# Mutating a minibinder against an ABC transporter ATPase

Target, an ABC transporter ATPase (possibly a single domain) from unclassified Crocinitomicaceae: MIFKSLHPHSKIWIYISSIPINNSYKEEISLLFKKFNDEWKSHGEKISGSLKFIGNNIVVIGANYLGGDMCGRSVDAQVRFVSQIDQELGLDLLNRNNLAFSILDKINIFSFSEIENLIKEDKINRRTRFYNNYCSKNSDSLQLPFGDSPLGSRYFS

Starting binder, 87 residues: SFFFFFSEENASLLFRFVIRLRRRAEEDEGAQGELEEAIEAFLNAMDNGEDVEIEINFGDDDEDDEEDEQGLQLFREAMEQLRQQRQ

In silico complex, binder last:
């Protein structure tokens, strides 16, 4: 489970910033998320939200499963929260071209446009640990070999 | 580094404690300067520990006395480590 305390069917969203998030920023994000979560509802029911910070570049939001589909307004609300964070802290969490790899136990952020050259230079390969940017449920694997990911499989098949 | 002495679970617990501490200080409108300095020193020390996972769960029970007791103990240990590093 990506979040130990959430149901396996809980929705999750992974956001990757190329701009480092120091611990003071993590604290500020957490304080703002608490305020957001106090009013976060799906179909009139309160959502129990969770945050995960991975290194200085990755933020994962979780919404505990309430027994049914989340309404679109609830999903849009957390996207707007992340947009607010990007604006206030000068981050780029909403940039879908940011890709995260674990290389020598360090998180490295590359743009999607760099991937072919990184492969050609043997800086990443099919076994390089990759943070799965298509994760959507708490039961999904957050990390996997790049070649096994939806994105990476396109380069090594 | 600072996270060398704490598990990921203890780091998460300590971070949650610091968040609750900062929130309570803001609600009182008279935030204590020494407390704020200690929080900033702690957060800066955490920045020396890369690739740490921090999990924060937001439930209805934000006032967990047992967790606050554990968090305070960890915070005191963290502050003692910082004092030793300044020597």
């Amino acid at each position: 489970m990506i979040f130990k305390s959430l149901h396996p069917h809980s929705k999750i969203w992974i956001y990757i910033s190329s701009i480092p998030i120091n611990n003071s920023y993590k604290e500020e994000i957490s304080l703002l998320f608490k305020k957001f979560n106090d009013e976060w509802k799906s179909h009139g029911e309160k959502i129990s939200g969770s945050l995960k910070f991975i290194g200085n570049n990755i933020v994962v939001i979780g919404a505990n499963y309430l027994g049914g589909d989340m309404c679109g307004r609830s999903v849009d609300a957390q996207v707007r929260f992340v947009s607010q964070i990007d604006q206030e802290l000068g981050l780029d969490l909403l940039n879908r071209n940011n890709l995260a790899f674990s290389i020598l136990d360090k998180i490295n952020i590359f743009s999607f446009s760099e991937i072919e050259n990184l492969i050609k230079e043997d800086k990443i390969n099919r076994r390089t640990r990759f943070y799965n940017n298509y994760c959507s449920k708490n039961s999904d694997s957050l990390q996997l070999p790049f070649g096994d990911s939806p994105l990476g499989s396109r380069y090594f098949s | 580094s600072f996270f060398f002495f704490f598990s990921e679970e203890n780091a998460s617990l300590l971070f949650r404690f610091v968040i609750r501490l900062r929130r309570r200080a803001e609600e009182d409108e008279g935030a204590q300067g020494e407390l704020e300095e200690a929080i900033e020193a702690f957060l800066n020390a955490m920045d020396n520990g890369e690739d740490v996972e921090i999990e924060i769960n937001f439930g209805d029970d934000d006032e967990d006395d047992e967790e606050d007791e554990q968090g305070l103990q960890l915070f005191r240990e963290a502050m003692e480590q910082l004092r030793q590093q300044r020597q």

In the starting model, binder residues I54 to F58 ran alongside the target strand G49 to F53, pairing backbone to backbone. The binder's first two helices lay against the target's helical stretch from N23 to K34, where binder R22 formed a salt bridge with target E27. All structures and binding outcomes here are computational predictions, and none was measured.

## D51→Q and F58→N

With D51→Q and F58→N, predicted binding was reduced relative to the starting design, and the mutant could not be placed reliably on the target. Binder D51 had only grazed the target, but F58 had packed against target S30, F33, K34, G49 and L51 at the end of the paired strand. A small, polar asparagine would cover that surface poorly, making it the likelier cause, though the mutations were not separated.

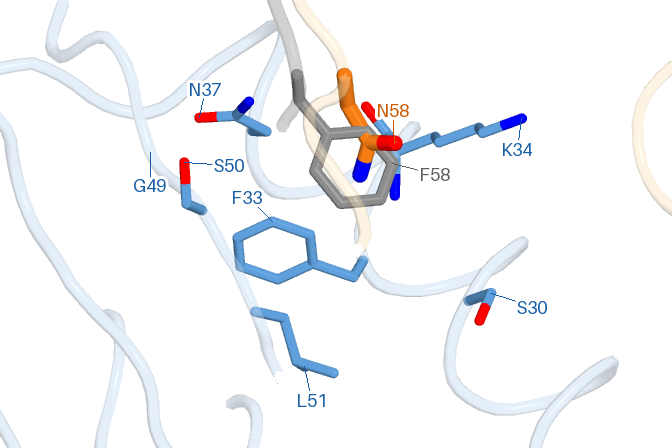
Binder F58→N near target F33, K34, G49 and L51, with the old side chain gray, the new one orange and target residues blue. Dashes in these pictures mark polar contacts in a single prediction; the discussion ignores those that don't recur across predictions.

## E40→V and I54→E

This pair was predicted to weaken binding greatly, and no dependable complex emerged. Binder E40 had hydrogen-bonded to target S24 while sitting near the like-charged E27; valine offers neither that bond nor the repulsion. Binder I54 had paired with the backbone of target F53 and packed against that residue, so glutamate may have put a charge where a nonpolar side chain fitted.

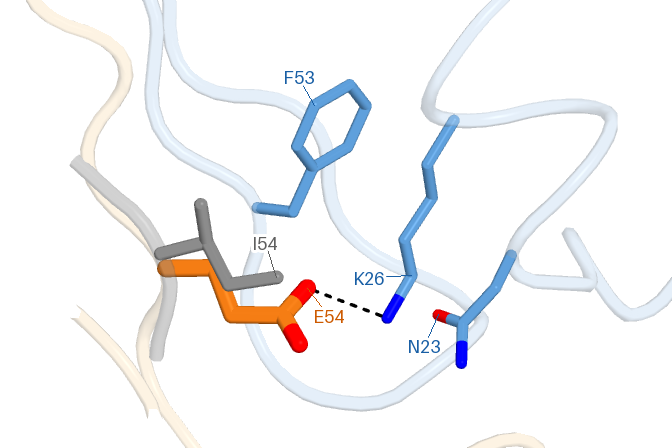
Binder I54→E with target N23, K26 and F53.

## R22→V and N57→H

Predicted binding fell sharply with R22→V and N57→H, leaving the binder's position uncertain. Binder R22 had lain across target E27 and L31, and valine lacks both its reach and the charge for its salt bridge. Binder N57 had hydrogen-bonded to target S5 and S50, a geometry that a histidine ring might not reproduce. Either could explain the result.

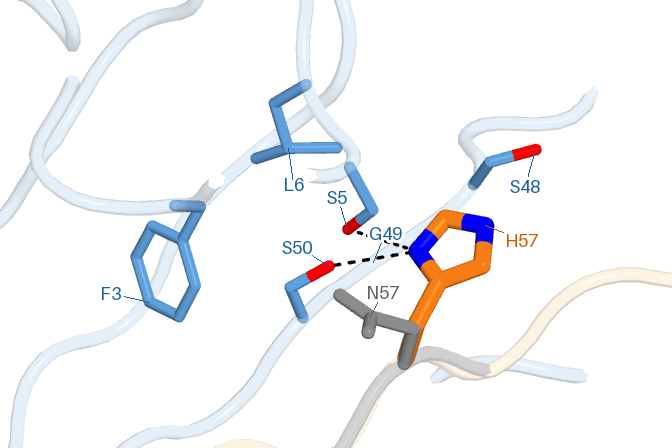
Binder N57→H beside target F3, S5 and S50.

## D51→E and I54→L

Together, D51→E and I54→L improved predicted binding, and this mutant became the running best. One methylene longer than aspartate, binder E51 hydrogen-bonded to target S102, Y131 and Q143 and packed on D105 and I107, despite sharing D105's charge. Binder L54 kept the backbone pairing and packing with target F53.

Nearby, binder N48 gained a hydrogen bond to target N23 and binder E50 settled against target K106. Binder E40 moved away from target S24 and E27, and binder D47 left target N22. The wider loop contact plausibly helped, but neither mutation was tested alone.

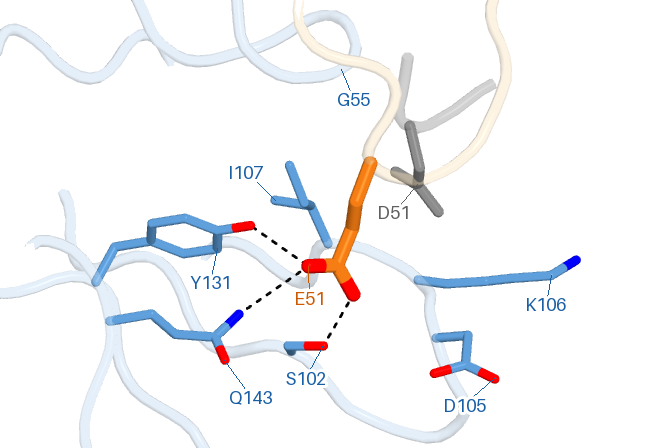
Binder D51→E among target S102, D105, I107, Y131 and Q143.

## F15→L, I19→V and N57→H

Against the new running best, this mutant had greatly reduced predicted binding and no trustworthy placement. Binder F15 had packed on target K26, E27 and F53, and binder I19 on target E27 and S30, so both smaller replacements may have loosened the helix contact. N57→H again disturbed the partner of target S5 and S50. Its presence in another much weaker mutant made it a suspect without isolating it.

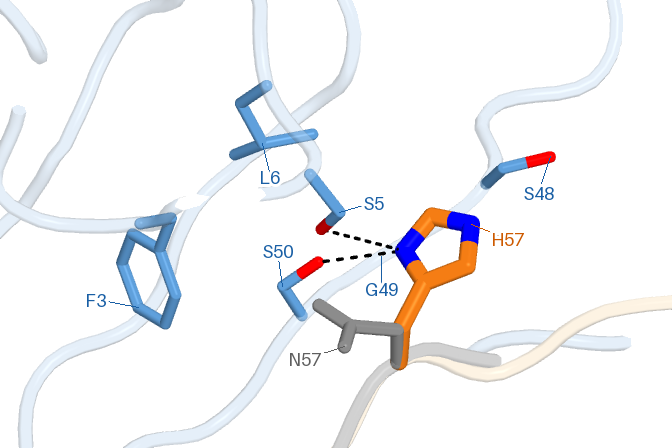
Binder N57→H with target S5, L6, S48 and S50.

## F15→V, V52→S and F58→V

A large drop in predicted binding followed these mutations, and the complex could not be modelled with confidence. Valines replaced the rings of binder F15, against target K26, E27 and F53, and binder F58, against target F33, K34, G49 and L51. Binder V52 had bonded to target G55 through its backbone, which serine could in principle preserve. Lost aromatic packing therefore seemed the likelier explanation.

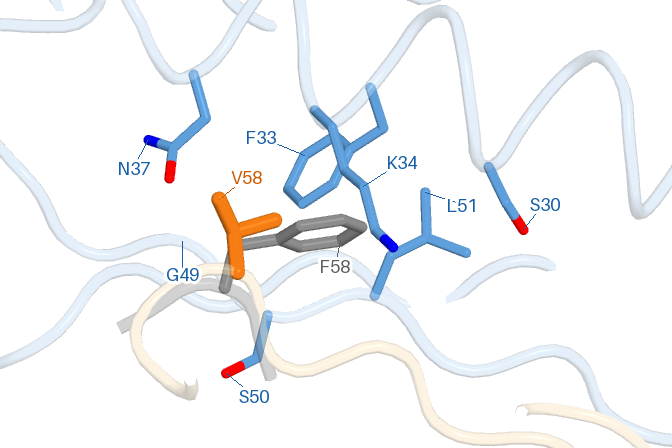
Binder F58→V facing target F33, K34, G49 and L51.

## I19→V, E51→H and D61→S

This combination was predicted to strengthen binding and was carried forward. Binder V19 still packed on target S30 but no longer on E27. Binder H51 gave up all of the glutamate's contacts, including its closeness to the acidic target D105, and position 61 had no stable contact before or after.

Binder N48 traded its bond to target N23 for a backbone hydrogen bond to target N56, binder E50 bonded to the backbone of target I107, and binder E40 returned near target E27. Relieved repulsion and a resettled loop may have contributed. Evidently the hydrogen bonds of binder E51 were dispensable.

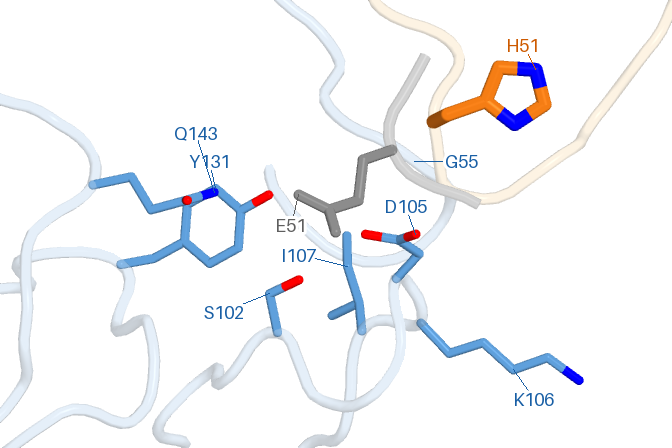
Binder E51→H near target S102, D105, I107, Y131 and Q143.

## L54→F and I56→T

Predicted binding was much reduced by L54→F and I56→T, with no convincing arrangement of the two chains. Both positions lay in the binder's paired strand, L54 opposite target F53 and I56 opposite target L51. A ring at 54 might crowd its neighbours, while threonine at 56 might weaken the nonpolar packing that supports the strand.

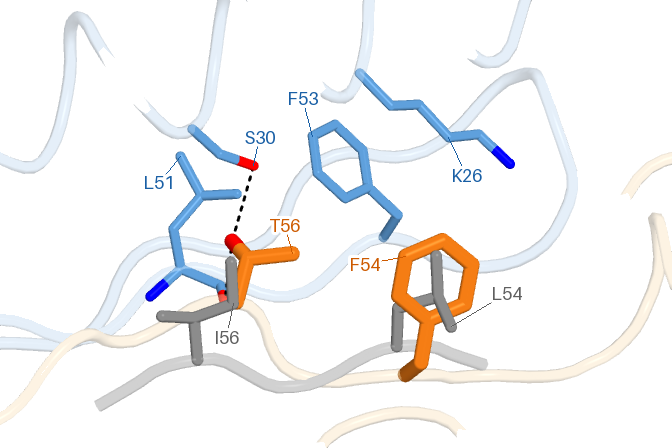
Binder L54→F and I56→T with target K26, S30, L51 and F53.

## E26→I, L43→A and N48→L

These mutations were predicted to weaken binding. Binder A43 kept the backbone hydrogen bond to target N23 but lost leucine's packing on N23, S24 and E27. Binder L48 lost the bond to target N56, and I26 only brushed target L31, as glutamate had. Binder E50 gained a backbone bond with target G55, while binder R23 and E40 drew away from target K34 and E27, respectively. The losses at 43 and 48 offered the most direct explanation.

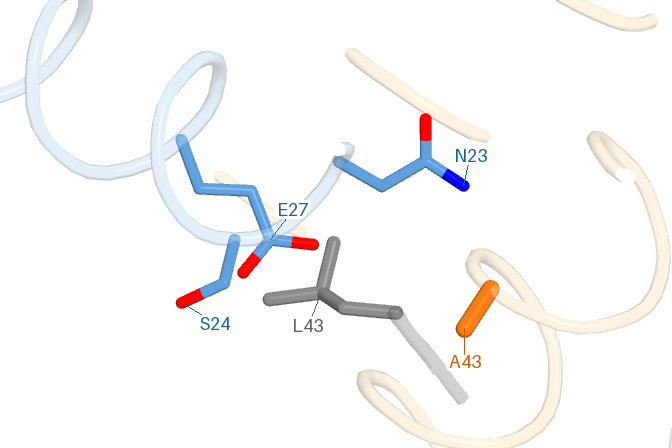
Binder L43→A against target N23, S24 and E27.

## V19→P, R23→E and L43→M

This mutant lost a great deal of predicted binding and had no reliable position on the target. Proline at binder 19, which had packed on target S30, would probably distort the first helix. That may have masked any benefit from reversing the charge of binder R23 beside target K34. Methionine at binder 43 also replaced a branched contact with target N23, S24 and E27 with a more flexible one.

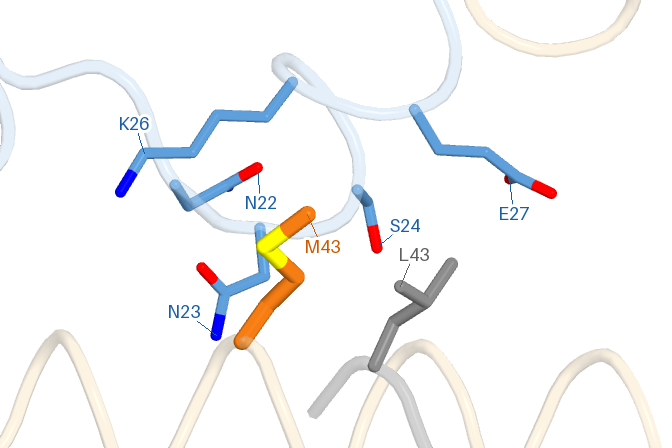
Binder L43→M near target N23, S24 and E27, with the mutant overlaid on the earlier design's pose.

## E40→I, M46→S and E55→V

Here predicted binding was strongly reduced, and the docking became uncertain. Binder E55 had packed on target F3 and K52 and formed a salt bridge with K52, which valine cannot do. Serine would offer less packing on target N23 than binder M46 had, and isoleucine at binder 40 could not hydrogen-bond to target S24. The separate effects were unresolved.

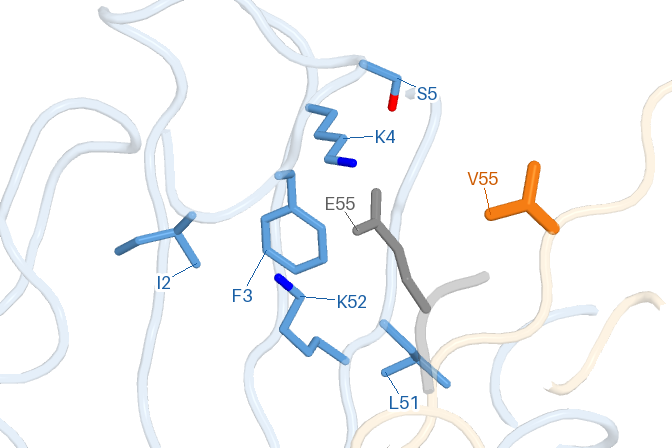
Binder E55→V near target F3, K4 and K52, with the mutant overlaid on the earlier design's pose.

## E26→F and E40→M

Substituting E26→F and E40→M was predicted to weaken binding substantially. Neither new side chain held a contact with the target. Binder E26 had only skimmed target L31, while binder E40 had bonded to target S24 near E27. Binder E50 also lost its bond to the backbone of target I107. These modest changes did not explain so large a drop.

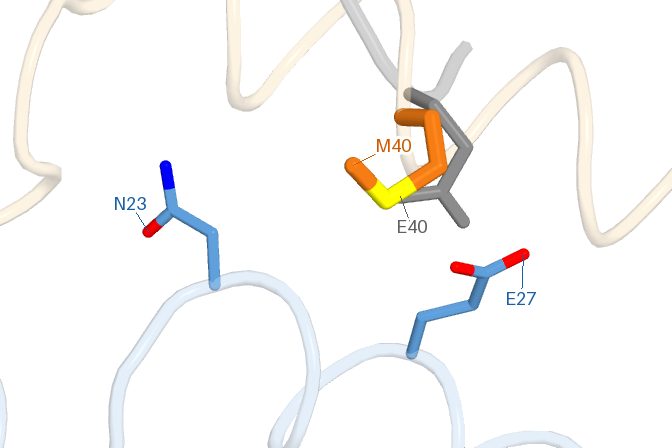
Binder E40→M near target N23 and E27, with the previous binder overlaid on the new pose.

## N44→A and E50→D

Predicted binding improved with N44→A and E50→D, making this the running best. Binder D50 kept the glutamate's packing on target K106 and I107 and its bond to the I107 backbone. Binder A44 gave up a faint contact with target S24, and binder F58 stopped packing on target L51. The contacts did not account for the gain, although alanine favors helices and a shorter acid has less flexibility to lose on binding.

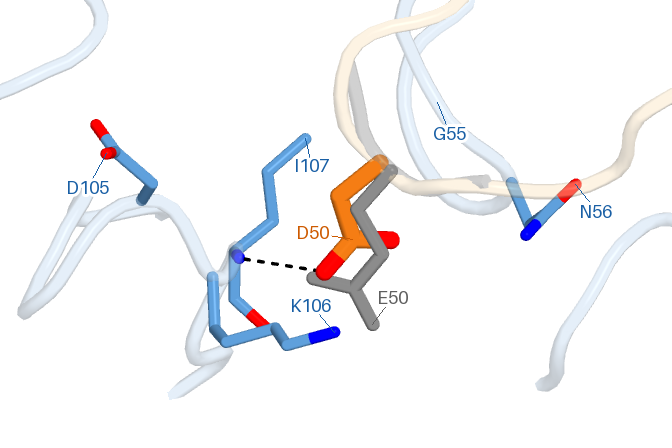
Binder E50→D beside target N56, K106 and I107.

## E26→Y and I39→K

The E26→Y, I39→K mutant showed far weaker predicted binding and no well-defined complex. Binder E26 and I39 had been only marginally in touch with target L31 and E27, respectively, so lost contacts explained little. Lysine might have complemented target E27, but replacing a nonpolar helix residue could instead have unsettled the binder's own packing.

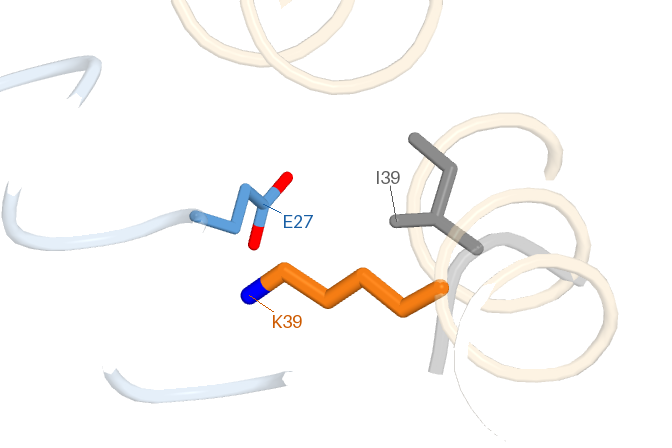
Binder I39→K near target E27, with the mutant overlaid on the earlier design's pose.

## H51→E and V52→P

With H51→E and V52→P, predicted binding dropped steeply. Binder E51 packed on target I107 without recovering its earlier hydrogen bonds, and P52 kept the backbone bond with target G55. Binder E53 gained a salt bridge with target K52, and binder F58 regained target L51. However, binder N48 lost its bond to target N56, and binder D50 lost both its packing on target K106 and its bond to I107. Since E51 had been tolerated before, proline reshaping the loop was the more plausible cause.

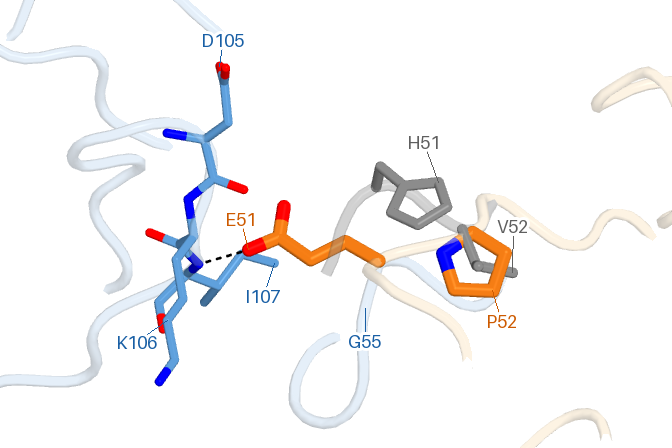
Binder H51→E and V52→P with target G55, D105, K106 and I107.

## The final design

The best design overall was the N44→A, E50→D mutant, which also carried I19→V, D51→H, I54→L and D61→S relative to the start. Its predicted binding was greatly improved over the starting design, and its interface was modelled with confidence.

Final sequence: SFFFFFSEENASLLFRFVVRLRRRAEEDEGAQGELEEAIEAFLAAMDNGDHVELEINFGDSDEDDEEDEQGLQLFREAMEQLRQQRQ

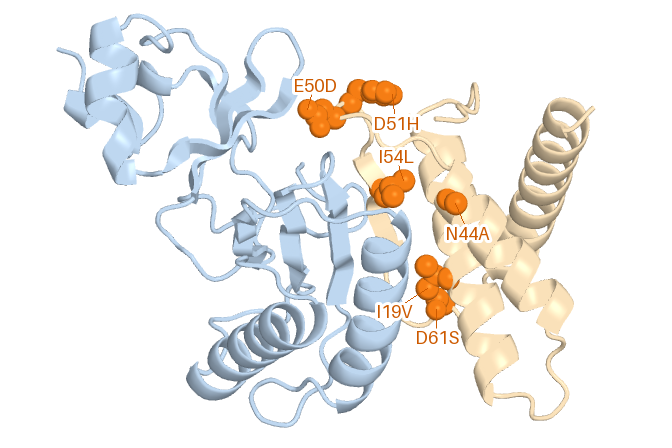
The final complex, with the target pale blue, the binder pale orange and side chains that differ from the start as orange spheres.

## What this target wants

Because every mutant combined mutations, these preferences are inferences. The predictions favor backbone pairing from binder 52 to 58 along target G55 to G49. That stretch suited leucine or isoleucine at 54 against target F53, glutamate at 55 for target K52, isoleucine at 56, asparagine at 57 for target S5 and S50, and phenylalanine at 58 against target F33 and K34.

On the target's helical face, the predictions favor binder F15, a branched nonpolar residue at 19, R22 opposite target E27, and L43 and M46 against target N23. In the binder's loop, they favor N48 reaching target N56 and an acid at 50 beside target K106 and I107, while position 51 needed no contact.

The changes to avoid, going by the mutants predicted to be weaker, are smaller residues at binder 15, 43 or 58, histidine at 57, a charge or ring at 54, lysine at 39, and proline at 19 or 52. Replacing binder E26 with isoleucine or an aromatic residue, or E40 with a nonpolar one, also always accompanied reduced predicted binding, even though E40 sat near a like charge.